# Interface Variants of a Nanobody against a PqqD Family Protein

The target was a PqqD family protein from Sphingomonas.

Target sequence: MTDTLWQRTDKWVGTEVEDSFVMINLETGTYLTLNATANAVWDVLETPQTQDAVEAALLARFDVMPTDCTTAVTSLLAKMHDMKIAGPV

Starting nanobody, numbered sequentially: QVQLVETGGGLVQPGGSLRLSCTASGFTYKLYLDHWVRQAPGKGLEWLSSIGSYQGRTSYADSVKGRFTISRDNAKNTLYLQMNSLQPDDTAVYFCAREPLFDLLESTIYWGQGTQVTVSS

The predicted pose of the binder on its target:
Amino acid sequence: MTDTLWQRTDKWVGTEVEDSFVMINLETGTYLTLNATANAVWDVLETPQTQDAVEAALLARFDVMPTDCTTAVTSLLAKMHDMKIAGPV
Amino acid sequence: QVQLVETGGGLVQPGGSLRLSCTASGFTYKLYLDHWVRQAPGKGLEWLSSIGSYQGRTSYADSVKGRFTISRDNAKNTLYLQMNSLQPDDTAVYFCAREPLFDLLESTIYWGQGTQVTVSS
């Protein structure tokens, strides 16, 4: 596991709307509705966290095999980075 | 093409039991949370129970706890709901649903077509 710290950026703002978590890109106005897993990652990344810490938080909540969690979180963080939702700090 | 198909619904007398089945096919992504949900006539959806895909952790709505049991047979790709002590207000269309976890930032819950359960004298 990497020692890199991840944190959500200030380029997106999110709020709950009718049982969904909706995020808005403040530069483009783009909307995104996060699923339960992505929302959990967003919440954890309010403060700087290692990928191991993100995985630990998700494993406590979701009934998935730890190696599958690692693979999925790696992919989610890469996607969040690409979209400027979160990134290394 | 993914599919969830419920079976096992029918007419049952108060106090009776039914077991619902939900057979999944076409799914290649393996991280799921599976659910049973019902819709009584003229009402909204009511979540009943969920089961995880790894260790089989379960959860239940208070309204069915102790009467309903969710389980899964991975070899048959089949989700079950054992319903005991049925009462008229359990009359509803029962749906299974599969919620992908971790796959994307946004995801769609997959739904079966539902099976009717009627509890009546």

All structures and binding effects described here were computed, and confirming them would take experiments.

## CDR2 and the neighbouring loops

The first change, S53H in CDR2, was predicted to be harmless, and the starting design remained the reference. Serine and histidine both only grazed target Asp63. Elsewhere, binder Tyr54 lost a backbone hydrogen bond to Asp63 and binder Glu106 lost contact with target Thr33, at no evident cost.

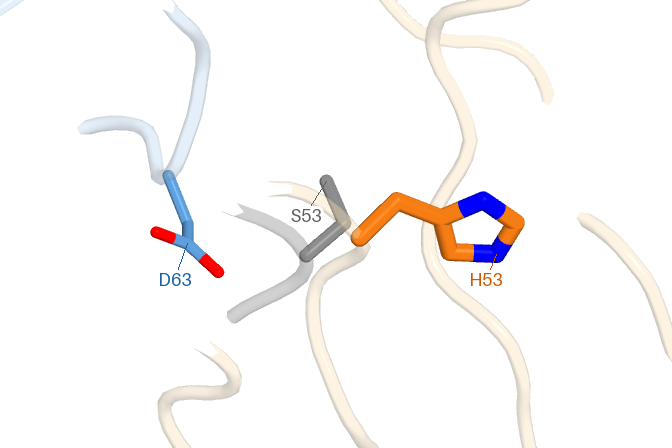
S53H beside target Asp63, with the old side chain in gray, the new one in orange and the target in blue. Here and below, any dashes link polar atoms that lie close in one sampled model; the description keeps to bonds found in a majority of the models.

L31Y + L104F left computed binding about level and was not kept. In CDR1, tyrosine preserved leucine's packing against target Val64 and Asp68, adding hydrogen bonds to Asp68 and the Met65 backbone. In CDR3, residue 104 still bonded to target Asn35 through its backbone. Contacts lost by binder Tyr54 and Phe102 may have offset the additions.

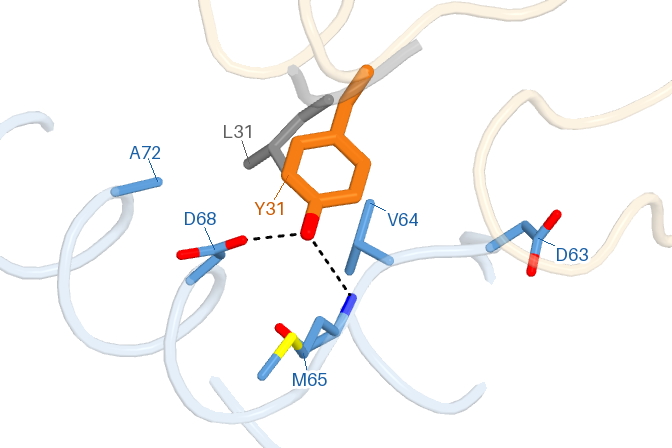
L31Y among target Val64, Met65 and Asp68.

G56Y underperformed the reference in silico. The backbone of this CDR2 glycine had hydrogen-bonded to target Asp63, whereas the variant could not be placed reliably. A bulky ring may have been incompatible with the shape of the loop.

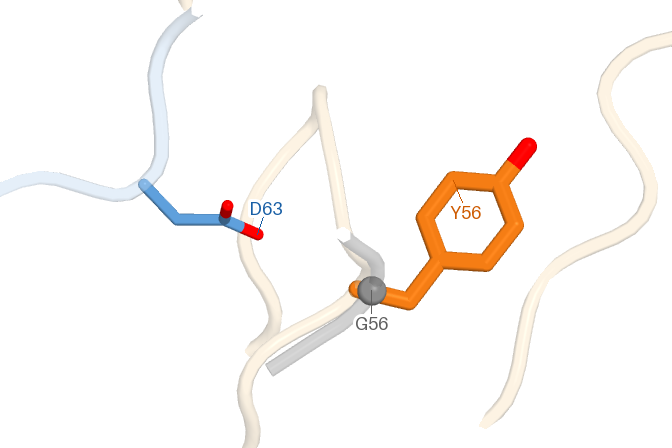
G56Y next to target Asp63.

With Y54R + F102W, computed binding went down, and no dependable binding mode emerged. Binder Tyr54 had lain along target residues Asp63 to Pro66, while Phe102 in CDR3 had occupied a largely nonpolar patch including target Thr37, Leu58 and Ala72. Either the new charge or the larger ring could have been responsible.

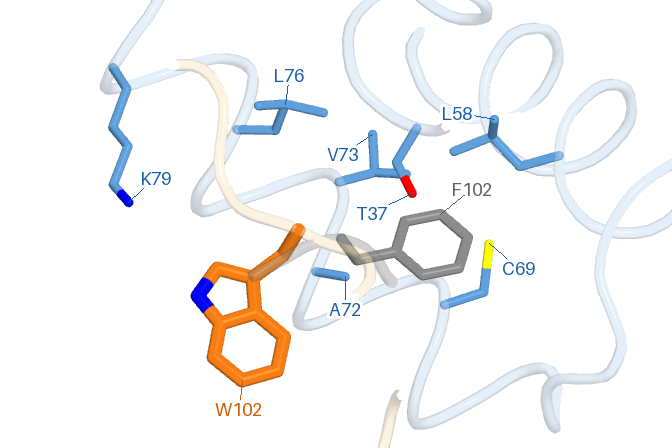
F102W amid target Thr37, Leu58, Ala72 and Leu76.

R57L + D103P outperformed the starting design in silico and became the reference. In CDR2, leucine gave up arginine's hydrogen bond to the target Ala60 backbone but retained the contacts with Asp63. In CDR3, proline rested against target Ala72, where aspartate had lacked a steady partner, and binder Leu101 and Ser107 gained contacts with target Thr37 and Thr33, respectively. Proline may have stiffened the loop usefully, although the two changes could not be separated.

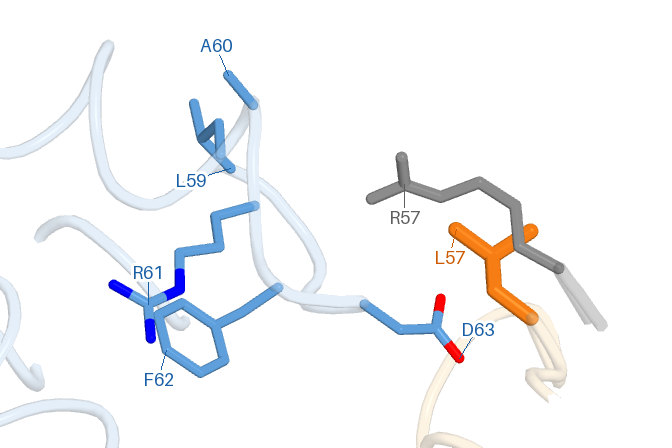
R57L beside target residues Leu59 to Asp63.

## CDR3 and the aromatic contacts

L104D was predicted to stabilize the complex and was carried forward. Both residues made the same backbone hydrogen bond to target Asn35, and small packing shifts elsewhere offered no clear explanation. Target Lys79 lay nearby, however, so a negative charge plausibly suited this site better than a hydrocarbon.

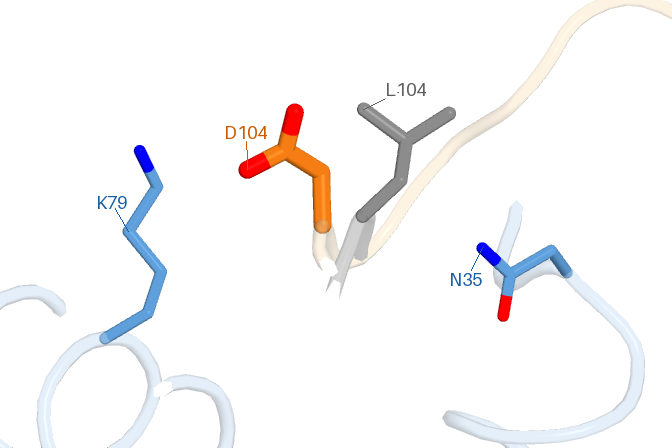
L104D with target Asn35 and Lys79.

The Y54F variant was predicted to bind far more weakly. Tyrosine had covered target Asp63, Val64 and Met65 and bonded to Asp63 through its backbone; with phenylalanine, the binder's position became uncertain. Only a hydroxyl had been removed, and the modelled contacts did not reveal why it mattered so much.

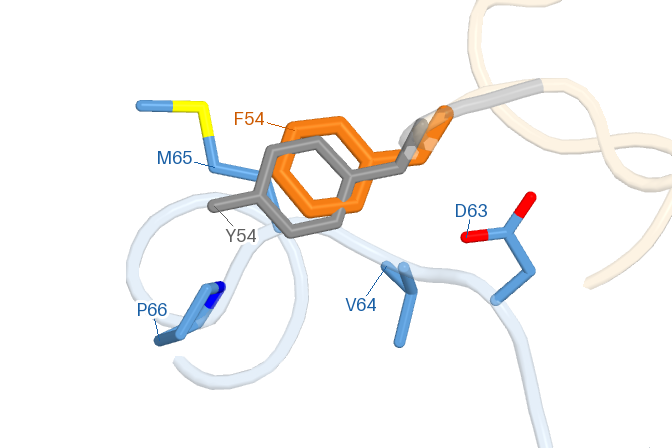
Y54F along target residues Asp63 to Pro66.

Computed binding fell sharply with F102R + S107G. Binder Phe102 had nestled among target Thr37, Leu58, Ala72, Val73 and Leu76, whereas arginine merely brushed Asn35 and Thr37. Residue 107 in CDR3 stayed at the margin of target Asn35. Offering a charged side chain to a nonpolar helical surface seemed the likelier cause.

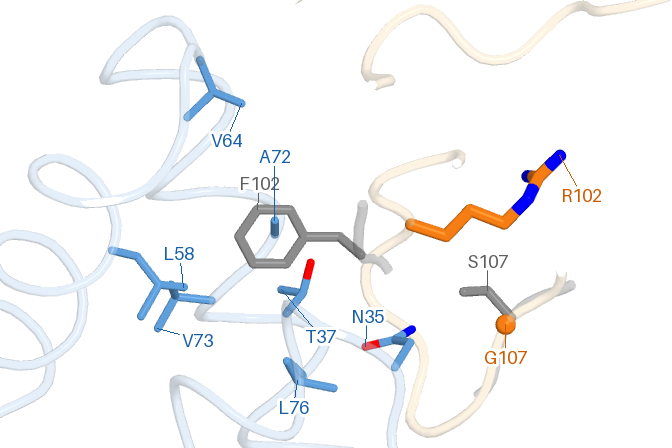
F102R + S107G with target Asn35, Thr37, Leu58 and Leu76.

Y54H + L105F was predicted to be very harmful and yielded no trustworthy arrangement of the complex. Binder Leu105 in CDR3 had fitted between target Leu34, Leu76, Lys79, Met80 and Met83, where a rigid ring might have been too large. Histidine could equally have disturbed the packing of CDR2 along target Asp63 to Met65.

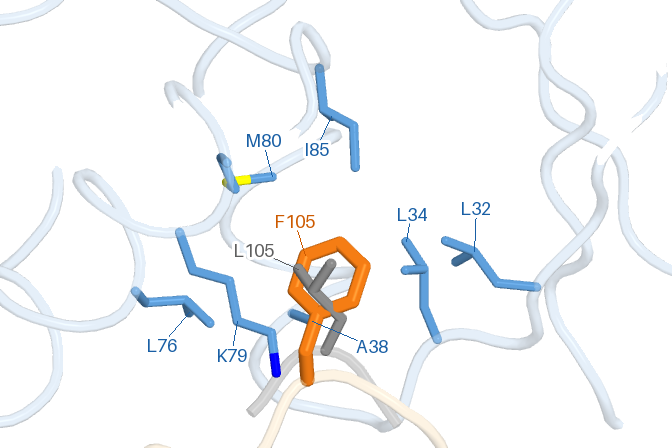
L105F surrounded by target Leu34, Leu76, Lys79 and Met80.

D104Y was predicted to destabilize the complex. The backbone bond to target Asn35 survived, while neighbouring CDR3 residues traded some packing contacts for others. Since aspartate had now outranked both leucine and tyrosine, its charge near target Lys79 appeared more useful than bulk.

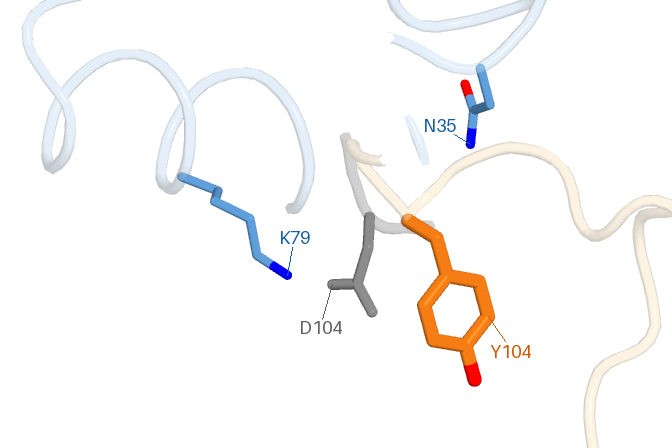
D104Y with target Asn35 and Lys79.

## Contacts around target Asp63, Asp68 and Asn35

Q55N + P103L underperformed in silico. Asparagine in CDR2 kept the backbone bond to target Asp63 and added another hydrogen bond to it. Proline had scarcely reached target Ser75 and Leu76, whereas the leucine backbone bonded to Lys79, but binder Phe102 lost its contact with Leu76. That loss, or a more flexible CDR3, may have outweighed the new bonds.

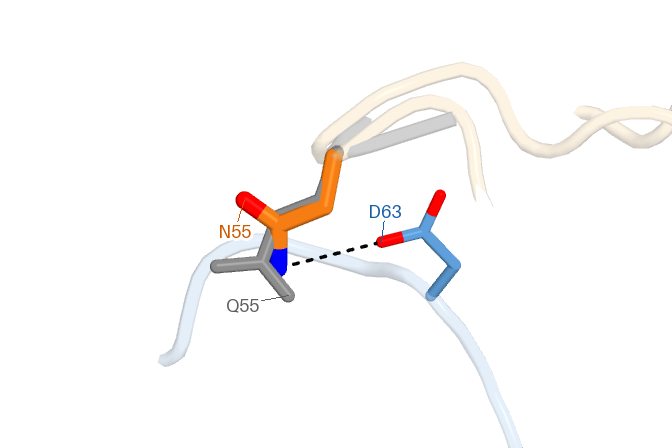
Q55N next to target Asp63.

For G52N + S107M, computed binding dropped steeply, and the model settled on no reliable complex. Binder Gly52 in CDR2 and Ser107 had made only glancing contact with target Asp63 and Asn35, respectively. Lost contacts therefore explained little, although either larger side chain might have crowded its loop.

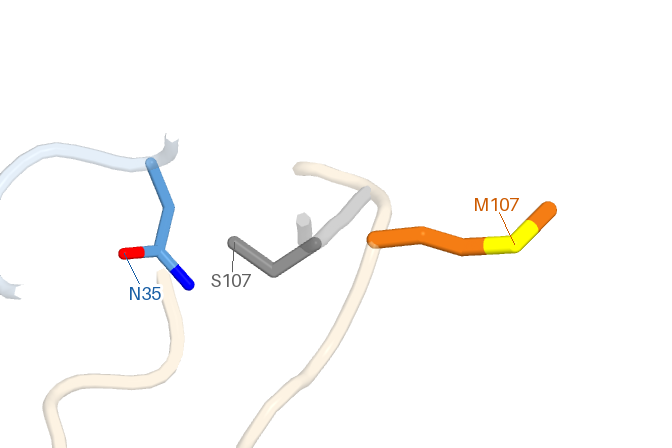
S107M near target Asn35, with the variant laid onto the earlier design's pose.

G56Y, now made in the updated reference, was predicted to be strongly destabilizing. Glycine had again supplied a backbone bond to target Asp63, and again the tyrosine variant lacked a credible placement. Agreement between two backgrounds suggested that this position depended on glycine's small size or backbone freedom.

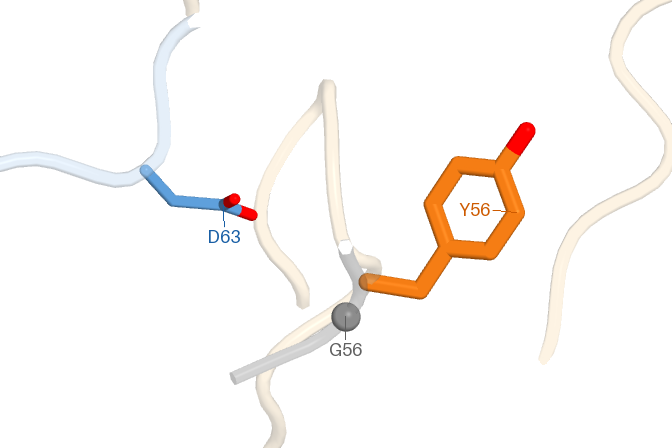
G56Y beside target Asp63.

L31Y on its own lowered computed binding. As before, tyrosine retained the packing against target Val64 and Asp68 and added bonds to Met65 and Asp68, while binder Phe102 this time lost contact with target Val73. New hydrogen bonds must repay the cost of displacing water, which may be why neither variant containing Tyr31 gained from them.

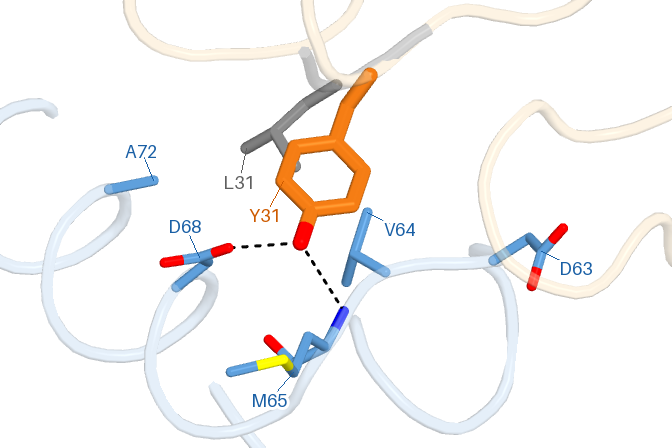
L31Y with target Val64, Met65 and Asp68.

S107G alone was predicted to be helpful, and this variant became the reference. Glycine, like serine, hardly touched target Asn35, so direct contacts did not account for the gain. Added backbone freedom may have let CDR3 settle more comfortably. The result also pointed to F102R as the damaging change in F102R + S107G.

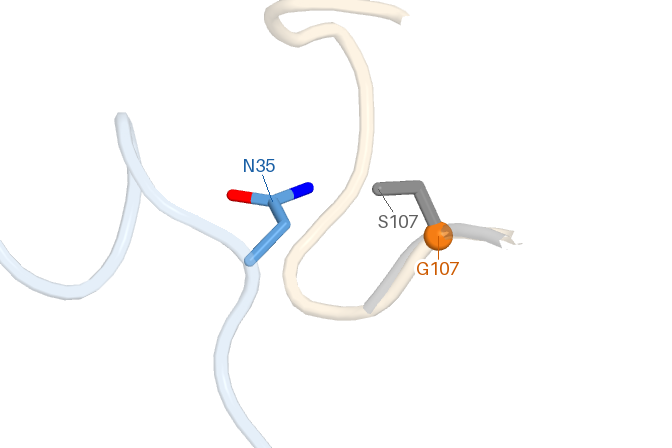
S107G near target Asn35.

Q55R made no appreciable difference to computed binding, and glutamine was retained. Arginine preserved the backbone bond to target Asp63 and added a salt bridge to it. Glutamine, asparagine and arginine all made that backbone bond, suggesting that extra side-chain bonding offered little here.

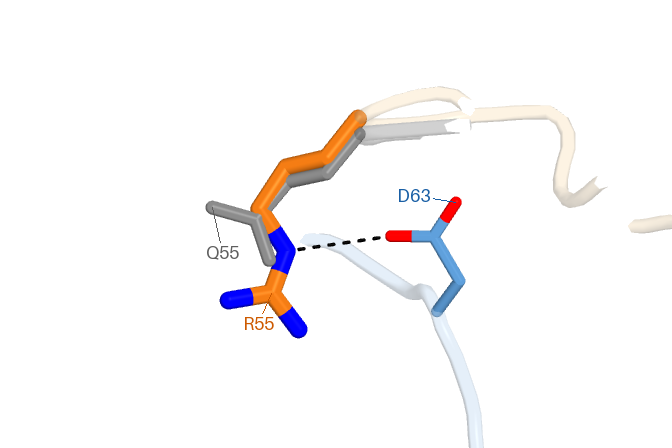
Q55R next to target Asp63.

The G52Y variant was predicted to bind much more weakly. Glycine had only skirted target Asp63, yet with tyrosine no convincing complex formed in the model. Together with the variant containing G52N, this suggested that CDR2 had little room for a side chain at this position.

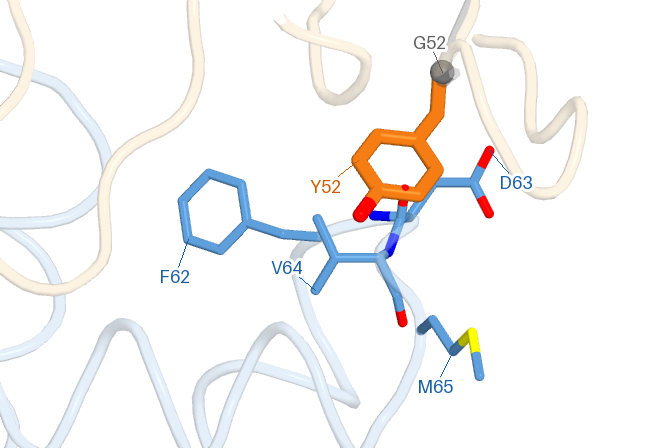
G52Y near target residues Phe62 to Met65, with the variant laid onto the earlier design's pose.

## The pocket around binder Leu105

Y54W + L105T greatly underperformed in silico, leaving the binding geometry unresolved. Binder Tyr54 had lined target Asp63 to Pro66, and Leu105 had sat against target Leu34, Leu76 and Met80 while its backbone bonded to Asn35. Tryptophan may have been too large for the first site, or threonine too short and polar for the second.

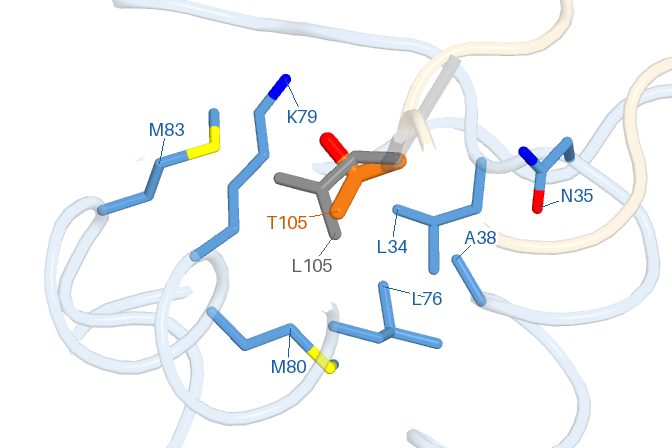
L105T among target Leu34, Asn35, Leu76 and Met80.

E99D + L105N was predicted to destabilize the complex severely, and the variant could not be positioned with confidence. Binder Glu99 in CDR3 had made only faint contact with target Ala36, whereas Leu105 had occupied the nonpolar pocket. A polar amide there was the more obvious liability, though shortening residue 99 could also have altered the loop.

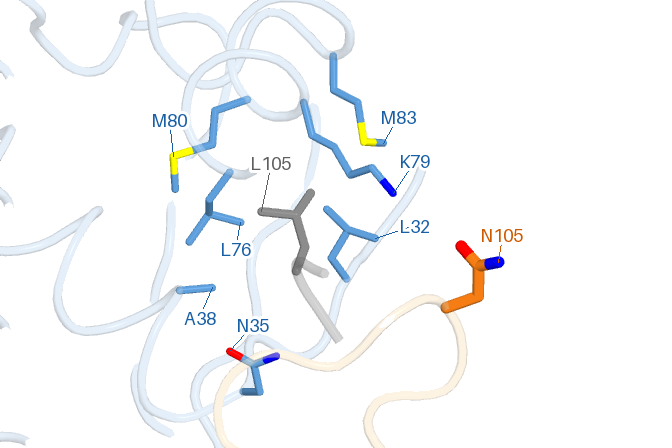
L105N near target Asn35, Leu76 and Met80, with the variant laid onto the earlier design's pose.

## The interface as a whole

The best design carried R57L + D103P + L104D + S107G. It far outperformed the starting nanobody in silico, although its interface was predicted with only moderate confidence.

Final sequence: QVQLVETGGGLVQPGGSLRLSCTASGFTYKLYLDHWVRQAPGKGLEWLSSIGSYQGLTSYADSVKGRFTISRDNAKNTLYLQMNSLQPDDTAVYFCAREPLFPDLEGTIYWGQGTQVTVSS

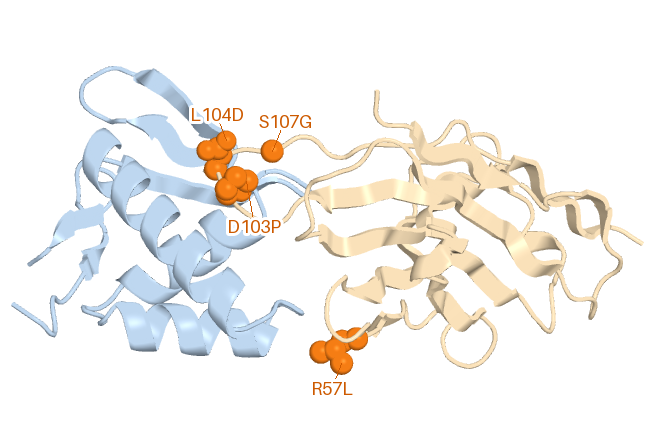
The final complex, with the target in pale blue, the binder in pale orange and side chains that differ from the start as orange spheres.

The predictions favored a CDR3 with two hydrophobic anchors: Phe102 against target Thr37, Leu58, Ala72, Val73 and Leu76, and Leu105 against target Leu34, Leu76 and Met80. Backbone hydrogen bonds tied this loop to target Asn35 and Thr37. Around the anchors, the preferred binder residues were glycine at 107, proline at 103 (introduced only together with Leu57) and aspartate at 104, which formed a salt bridge with target Lys79 in the final model.

In CDR2, the predictions favored tyrosine at 54, glycines at 52 and 56, and backbone bonds from residues 54 to 57 to target Asp63. In CDR1, Lys30 paired with target Asp68, and leucine sufficed at 31. They argued against enlarging the CDR2 glycines or replacing Tyr54, and every variant that altered Phe102 or Leu105 also fared worse, though always alongside a second change. Extra side-chain bonds at binder positions 31 and 55 brought no predicted benefit.